Nanobody design against a DUF2188 domain-containing protein

A tryptophan on a beta strand is the landmark of this site on the target, a DUF2188 domain-containing protein. Around it lie other strands and loops rich in polar residues and glycine.

Target sequence: MGKNQWVSPRNGKWAVHGEGNSRDTKLFDTRAEAEDFARTIAKNQKSERIVQKRNGQIASKDSYGNDPCPPKDTEH

Starting nanobody sequence: QVQLVEYGGGSVQAGGYLRLSCVASGSTSSILQMGWYRQAPGKERELVASIFNGVLTNYADSVKGRFTISRDNAKNTVYLQMNSLKPEDTAVYYCAALARGYDYYRYWGQGTQVTVSS

Predicted complex (target, then binder):
Amino acid sequence: MGKNQWVSPRNGKWAVHGEGNSRDTKLFDTRAEAEDFARTIAKNQKSERIVQKRNGQIASKDSYGNDPCPPKDTEH
Amino acid sequence: QVQLVEYGGGSVQAGGYLRLSCVASGSTSSILQMGWYRQAPGKERELVASIFNGVLTNYADSVKGRFTISRDNAKNTVYLQMNSLKPEDTAVYYCAALARGYDYYRYWGQGTQVTVSS
Repeated sequence: MGKNQWVSPRNGKWAVHGEGNSRDTKLFDTRAEAEDFARTIAKNQKSERIVQKRNGQIASKDSYGNDPCPPKDTEH
Repeated sequence: QVQLVEYGGGSVQAGGYLRLSCVASGSTSSILQMGWYRQAPGKERELVASIFNGVLTNYADSVKGRFTISRDNAKNTVYLQMNSLKPEDTAVYYCAALARGYDYYRYWGQGTQVTVSS
């Protein structure tokens, strides 16, 4: 499994960065753009995407490391 | 377990400076991000500055260019250098840490008062 992907506020923009990395992977003007980019990476690497609010708290956390065939019953 | 203790608060004249420090102890290897928050009376707690992985910094617009967050490379200590202080910076300043495995800032210090008089 690859590194978890973070979407964090960055001096008026939004950064995507791998957990533990010393540099941002890419900056975006909007959180939505950063979220989409981070989702693609997390999906490919079967890791989590963690999105922060502008105040630094967690807005959402989505896991992509589960069963490659999505659940077909009551799972959401 | 992580404990955070703030140091360096106090009273200063407008235009002055202060340096806050936050010493983390305990299971500090789990810390991903540390930050400084502040809360003035009757206001919501707001993010002042944060440092992810000890190097990736972020600042609130109201302090950008005046405050600097940094981490001691060998250590569990994060600093906030506050320059060109204004009365509007008067608040209780809190250190906070986001640790691996948590969906929120789990650890908070007790806070240190900063008072800037005109």

Every structure and binding outcome described here is computed, not measured. Numbering is sequential along each chain and follows no antibody scheme. Each trial makes a swap in the binder and compares it with the working design, the best so far.

1. Problem: How does Y105L, replacing a CDR3 tyrosine with leucine, fare? Solution: It ranks far better and is carried forward. Tyrosine lies against target G56 and Q57; leucine touches only Q57 and keeps the backbone hydrogen bond to it. Binder L98 also gains contact with target I58, suggesting that the smaller side chain lets CDR3 settle more favorably.

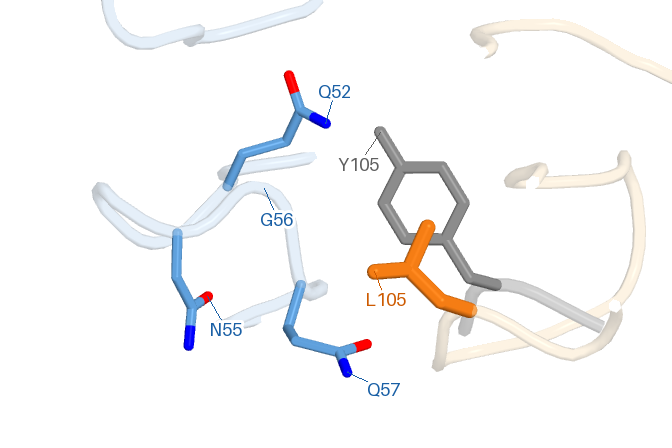
Y105L beside target N55, G56 and Q57, with the old side chain gray, the new one orange and target residues blue. Throughout, dashed lines are the polar contacts of just the one model drawn; the text counts only contacts that most of the models share.

2. Problem: What follows from L56F, which puts an aromatic ring in CDR2? Solution: The variant is a far poorer predicted binder, so leucine stays. Leucine rests against target H17 and R23, whereas the phenylalanine variant cannot be placed reliably. The ring may be too bulky for this spot.

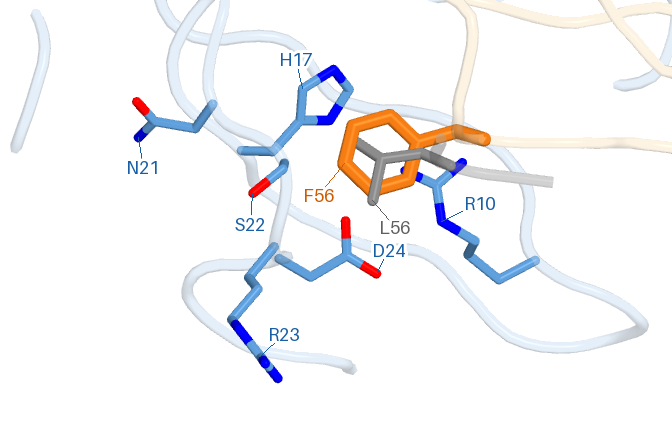
L56F near target H17, S22 and R23.

3. Problem: What if L56G removes that side chain? Solution: It ranks far worse and is dropped. Packing against target H17 and R23 gives way to a graze of R10. Binder N58 gains a hydrogen bond to target R54, but binder N53 and K64 lose theirs to target G20 and N11. Leucine probably helps seat the surrounding region.

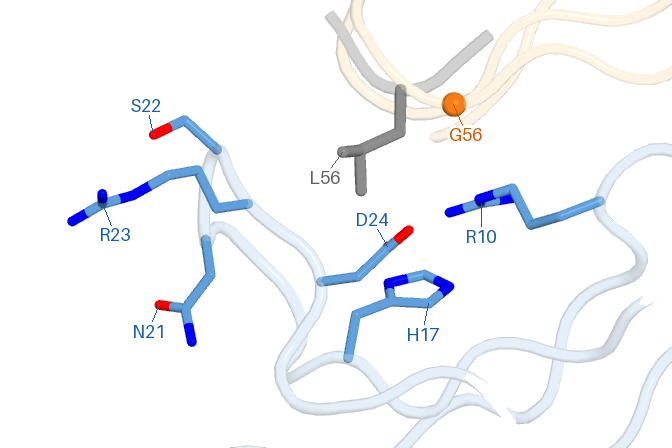
L56G near target R10, H17 and R23.

4. Problem: How does L105I, shifting a side-chain branch in CDR3, compare? Solution: It gives a better predicted binder and becomes the working design. Both isomers touch target Q57 and hydrogen-bond to it through their backbone, so the contacts do not explain the gain.

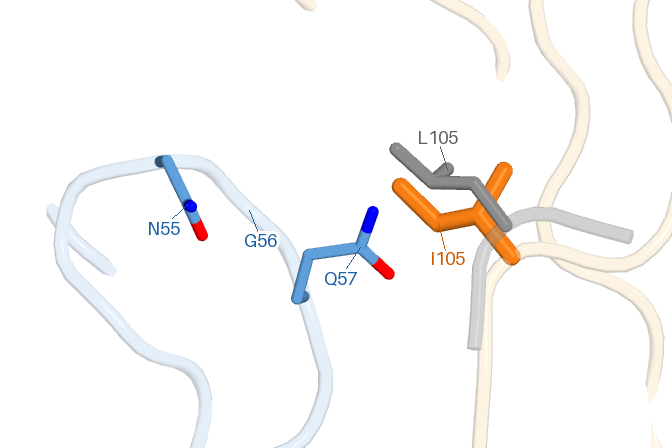
L105I beside target N55, G56 and Q57.

5. Problem: What does N58I do by making a polar CDR2 residue hydrophobic? Solution: It is predicted to impair binding severely, and asparagine remains. Asparagine lies against target P9 and hydrogen-bonds to the backbone of target N11. The variant has no dependable modelled arrangement, perhaps because isoleucine's side chain cannot supply that bond.

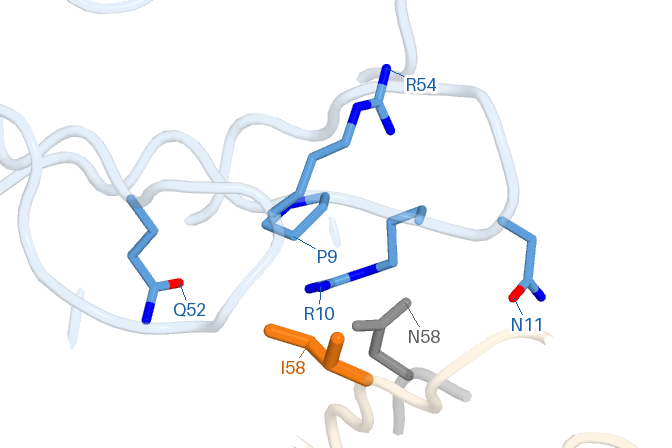
N58I near target P9, R10 and N11.

6. Problem: How does Q33P, placing proline in CDR1, rank? Solution: It ranks far worse and is discarded. Glutamine hydrogen-bonds to target Q52, while the proline variant's placement is uncertain. Proline lacks the side-chain amide and restricts the backbone, and either change could be responsible.

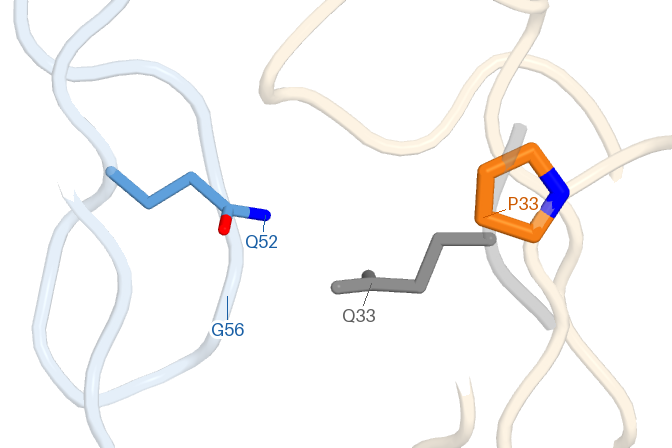
Q33P near target Q52 and G56, with the variant laid onto the earlier design's pose.

7. Problem: What comes of R106F, trading a CDR3 charge for a ring? Solution: It is predicted to be beneficial and joins the working design. Arginine has no lasting contact, whereas phenylalanine covers target G56 and Q57, and binder I105 lets go of Q57. A flat ring plausibly suits the backbone exposed at a glycine. Binder T57 and Y104 also gain hydrogen bonds to target N11 and N4, respectively, and binder N58 reaches target R10.

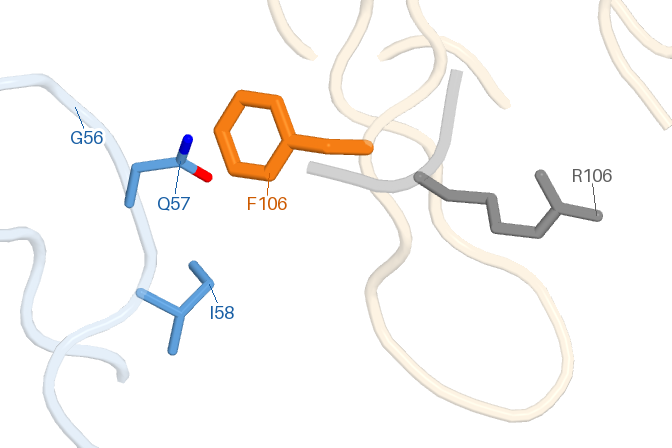
R106F beside target G56, Q57 and I58.

8. Problem: What is the effect of G101R, adding a long, positive side chain to CDR3? Solution: It is predicted to be roughly neutral, and glycine is kept. Neither residue engages the target consistently, which probably explains the tolerance.

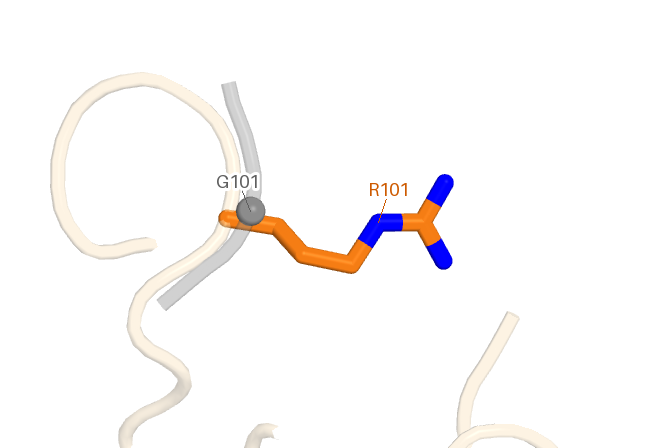
G101R, with no target residue close enough to be drawn.

9. Problem: How does Y102D, introducing a negative charge one position along, fare? Solution: It ranks about the same, leaving the working design unchanged. Neither tyrosine nor aspartate holds a target contact, so this side chain seems to contribute little.

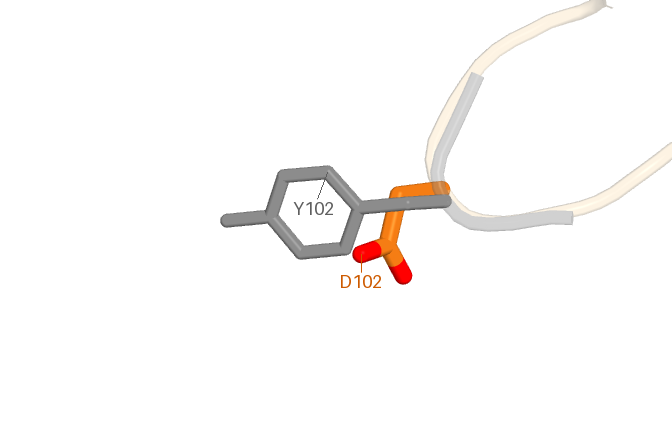
Y102D, with no target residue within drawing range.

10. Problem: What happens when L32D puts aspartate in CDR1? Solution: The swap is predicted to be strongly deleterious and is rejected. Leucine sits against target W6 and E19. Aspartate still touches W6 but brings its negative charge close to that of E19, probably causing repulsion. The bond from binder T57 to target N11 also disappears.

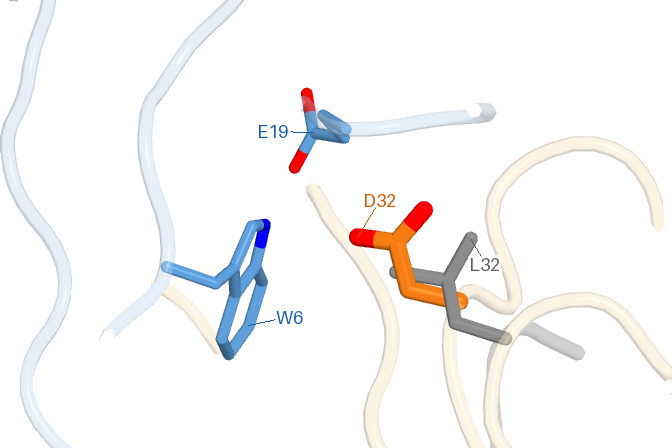
L32D beside target W6 and E19.

11. Problem: How does F52L, an aromatic-to-aliphatic swap in CDR2, compare? Solution: It is a much poorer predicted binder, so phenylalanine stays. The ring spans target W6 and H17, but leucine reaches only H17. Although binder Y104 gains packing against target E19, binder L56 and L98 lose target H17 and I58. Hydrophobicity alone seems insufficient without the ring's size and shape.

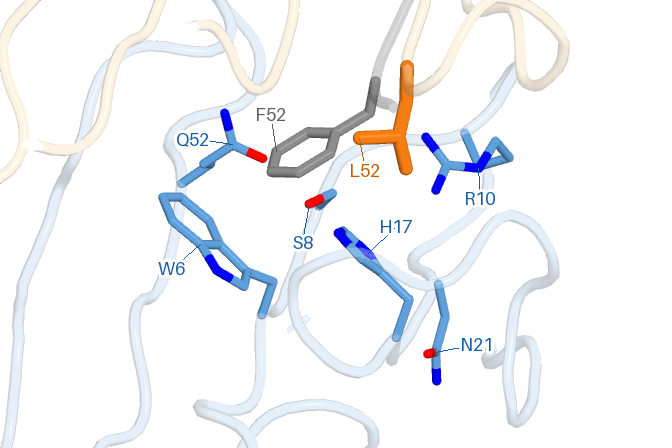
F52L near target W6 and H17.

12. Problem: What does the isomer swap L56I do in CDR2? Solution: It ranks far worse and is not kept. In the working design, leucine touches target H17, S22 and R23. Isoleucine exchanges H17 for R10, and binder T57 loses its bond to target N11. Together with the phenylalanine and glycine results, this suggests a need for leucine's particular shape.

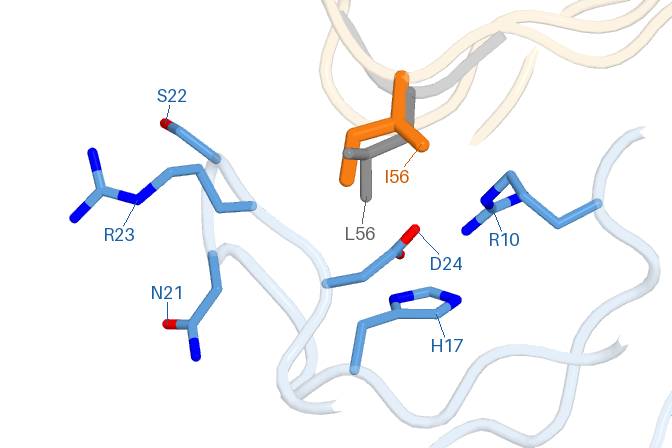
L56I among target R10, H17, S22 and R23.

13. Problem: What results from N58Q, which lengthens a CDR2 amide by one carbon? Solution: It is predicted to impair binding, and asparagine is retained. Glutamine preserves the contacts with target P9, R10 and N11 and even adds a hydrogen bond to the R10 backbone. The contacts therefore leave the decline unexplained.

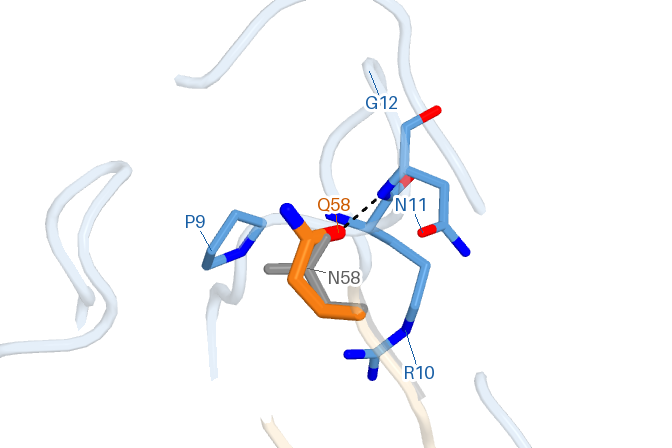
N58Q beside target P9, R10 and N11.

14. Problem: How does Y104G, removing a CDR3 side chain, rank? Solution: It ranks worse and is set aside. Tyrosine hydrogen-bonds to target N4 and E19 and lies against W6, I50 and K61, while glycine merely brushes target I58. Losing that combined polar and aromatic fit is the likely cost.

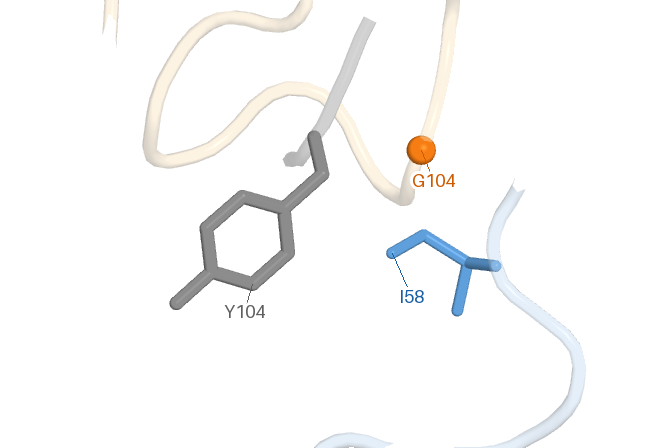
Y104G near target I58, with the old binder laid onto the new pose.

15. Problem: What follows when N53R brings arginine into CDR2? Solution: The result is a poorer predicted binder, and the working design stands. Asparagine nestles against target G20 and hydrogen-bonds to the backbone of target N21. Arginine only skims these residues and E19, although binder L56 gains contact with target R10. A short amide apparently fits this loop more closely.

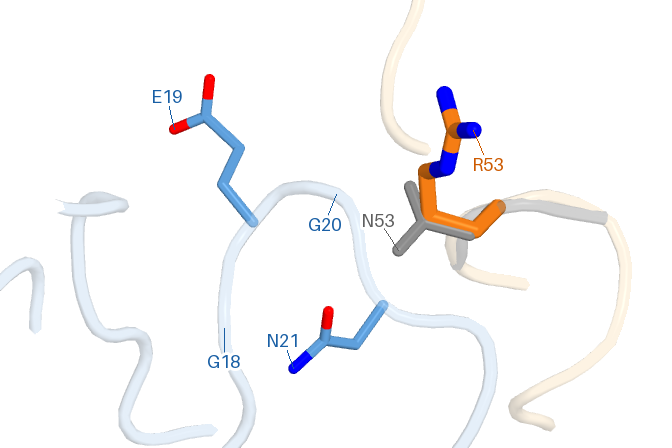
N53R near target E19, G20 and N21.

16. Problem: How does Y104K, substituting lysine in CDR3, fare? Solution: It is predicted to be highly deleterious, so tyrosine remains. Lysine keeps none of tyrosine's contacts around target W6. The salt bridge from binder D103 to target K61 goes too, as does the bond from binder T57 to target N11. Repulsion from K61 might explain why lysine costs more than glycine.

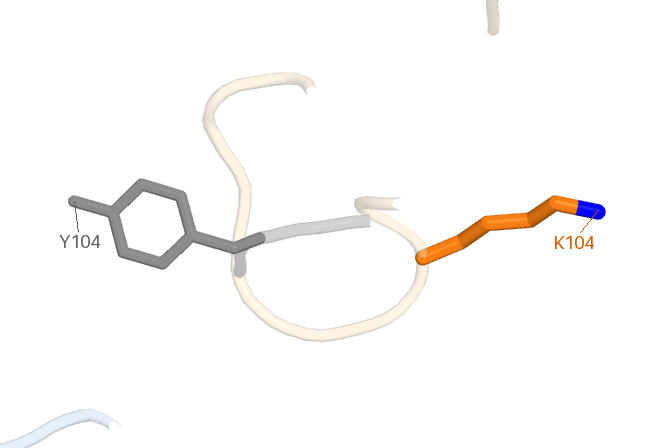
Y104K, with the old binder laid onto the new pose and no target residue near enough to draw.

17. Problem: What does Y59M, replacing a CDR2 ring with methionine, change? Solution: The ranking is essentially unchanged, and the swap is not adopted. Both residues hydrogen-bond to target N11 through their backbone, which presumably makes the side chain less important.

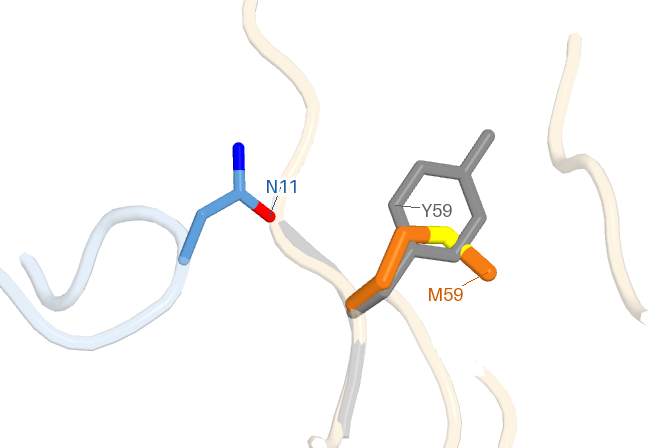
Y59M beside target N11.

18. Problem: How does F52N, placing a small polar residue in CDR2, compare? Solution: It ranks far worse, and phenylalanine is kept. Asparagine loses target W6 and scarcely reaches H17. As with F52L, binder L56 and L98 lose target H17 and I58, while binder Y104 gains packing against target E19. Both trials suggest that the ring supports other contacts as well as its own.

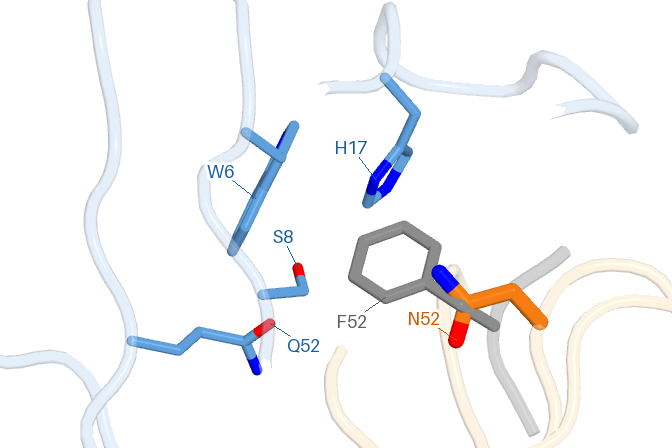
F52N near target W6 and H17.

The best design overall is Y105I/R106F, built through trials 1, 4 and 7. It ranks far better than the start, and its interface is predicted with confidence.

Final nanobody sequence: QVQLVEYGGGSVQAGGYLRLSCVASGSTSSILQMGWYRQAPGKERELVASIFNGVLTNYADSVKGRFTISRDNAKNTVYLQMNSLKPEDTAVYYCAALARGYDYIFYWGQGTQVTVSS

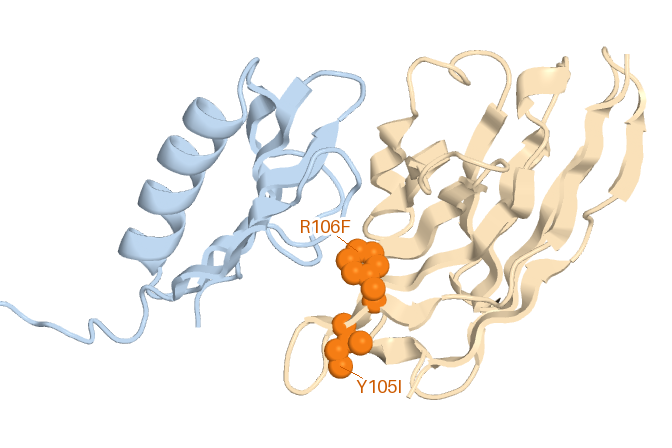
The final complex, with the target pale blue, the binder pale orange and the Y105I/R106F side chains as orange spheres.

The predictions favor a binder that surrounds target W6 with hydrophobic and aromatic side chains: L32, F52, L98 and Y104, the last also supplying hydrogen bonds. Target H17 is best met by the ring of binder F52 and by leucine specifically at 56. Near target G56 and Q57, they favor phenylalanine at binder position 106. Isoleucine is the best residue tried at 105, although it loses direct contact once F106 is present.

At the polar edges, the models prefer the binder amides Q33, N53 and N58, which hydrogen-bond to target Q52, N21 and N11. Binder R100 and D103 form salt bridges with target E19 and K61, though no swap tests them directly. Binder positions 59, 101 and 102 tolerate the swaps tried. For predicted binding, avoid negative charge at binder position 32, proline at 33, loss of the rings at 52 and 104 (especially to lysine at 104), reshaping 56, and longer or nonpolar replacements like those tried at 53 and 58.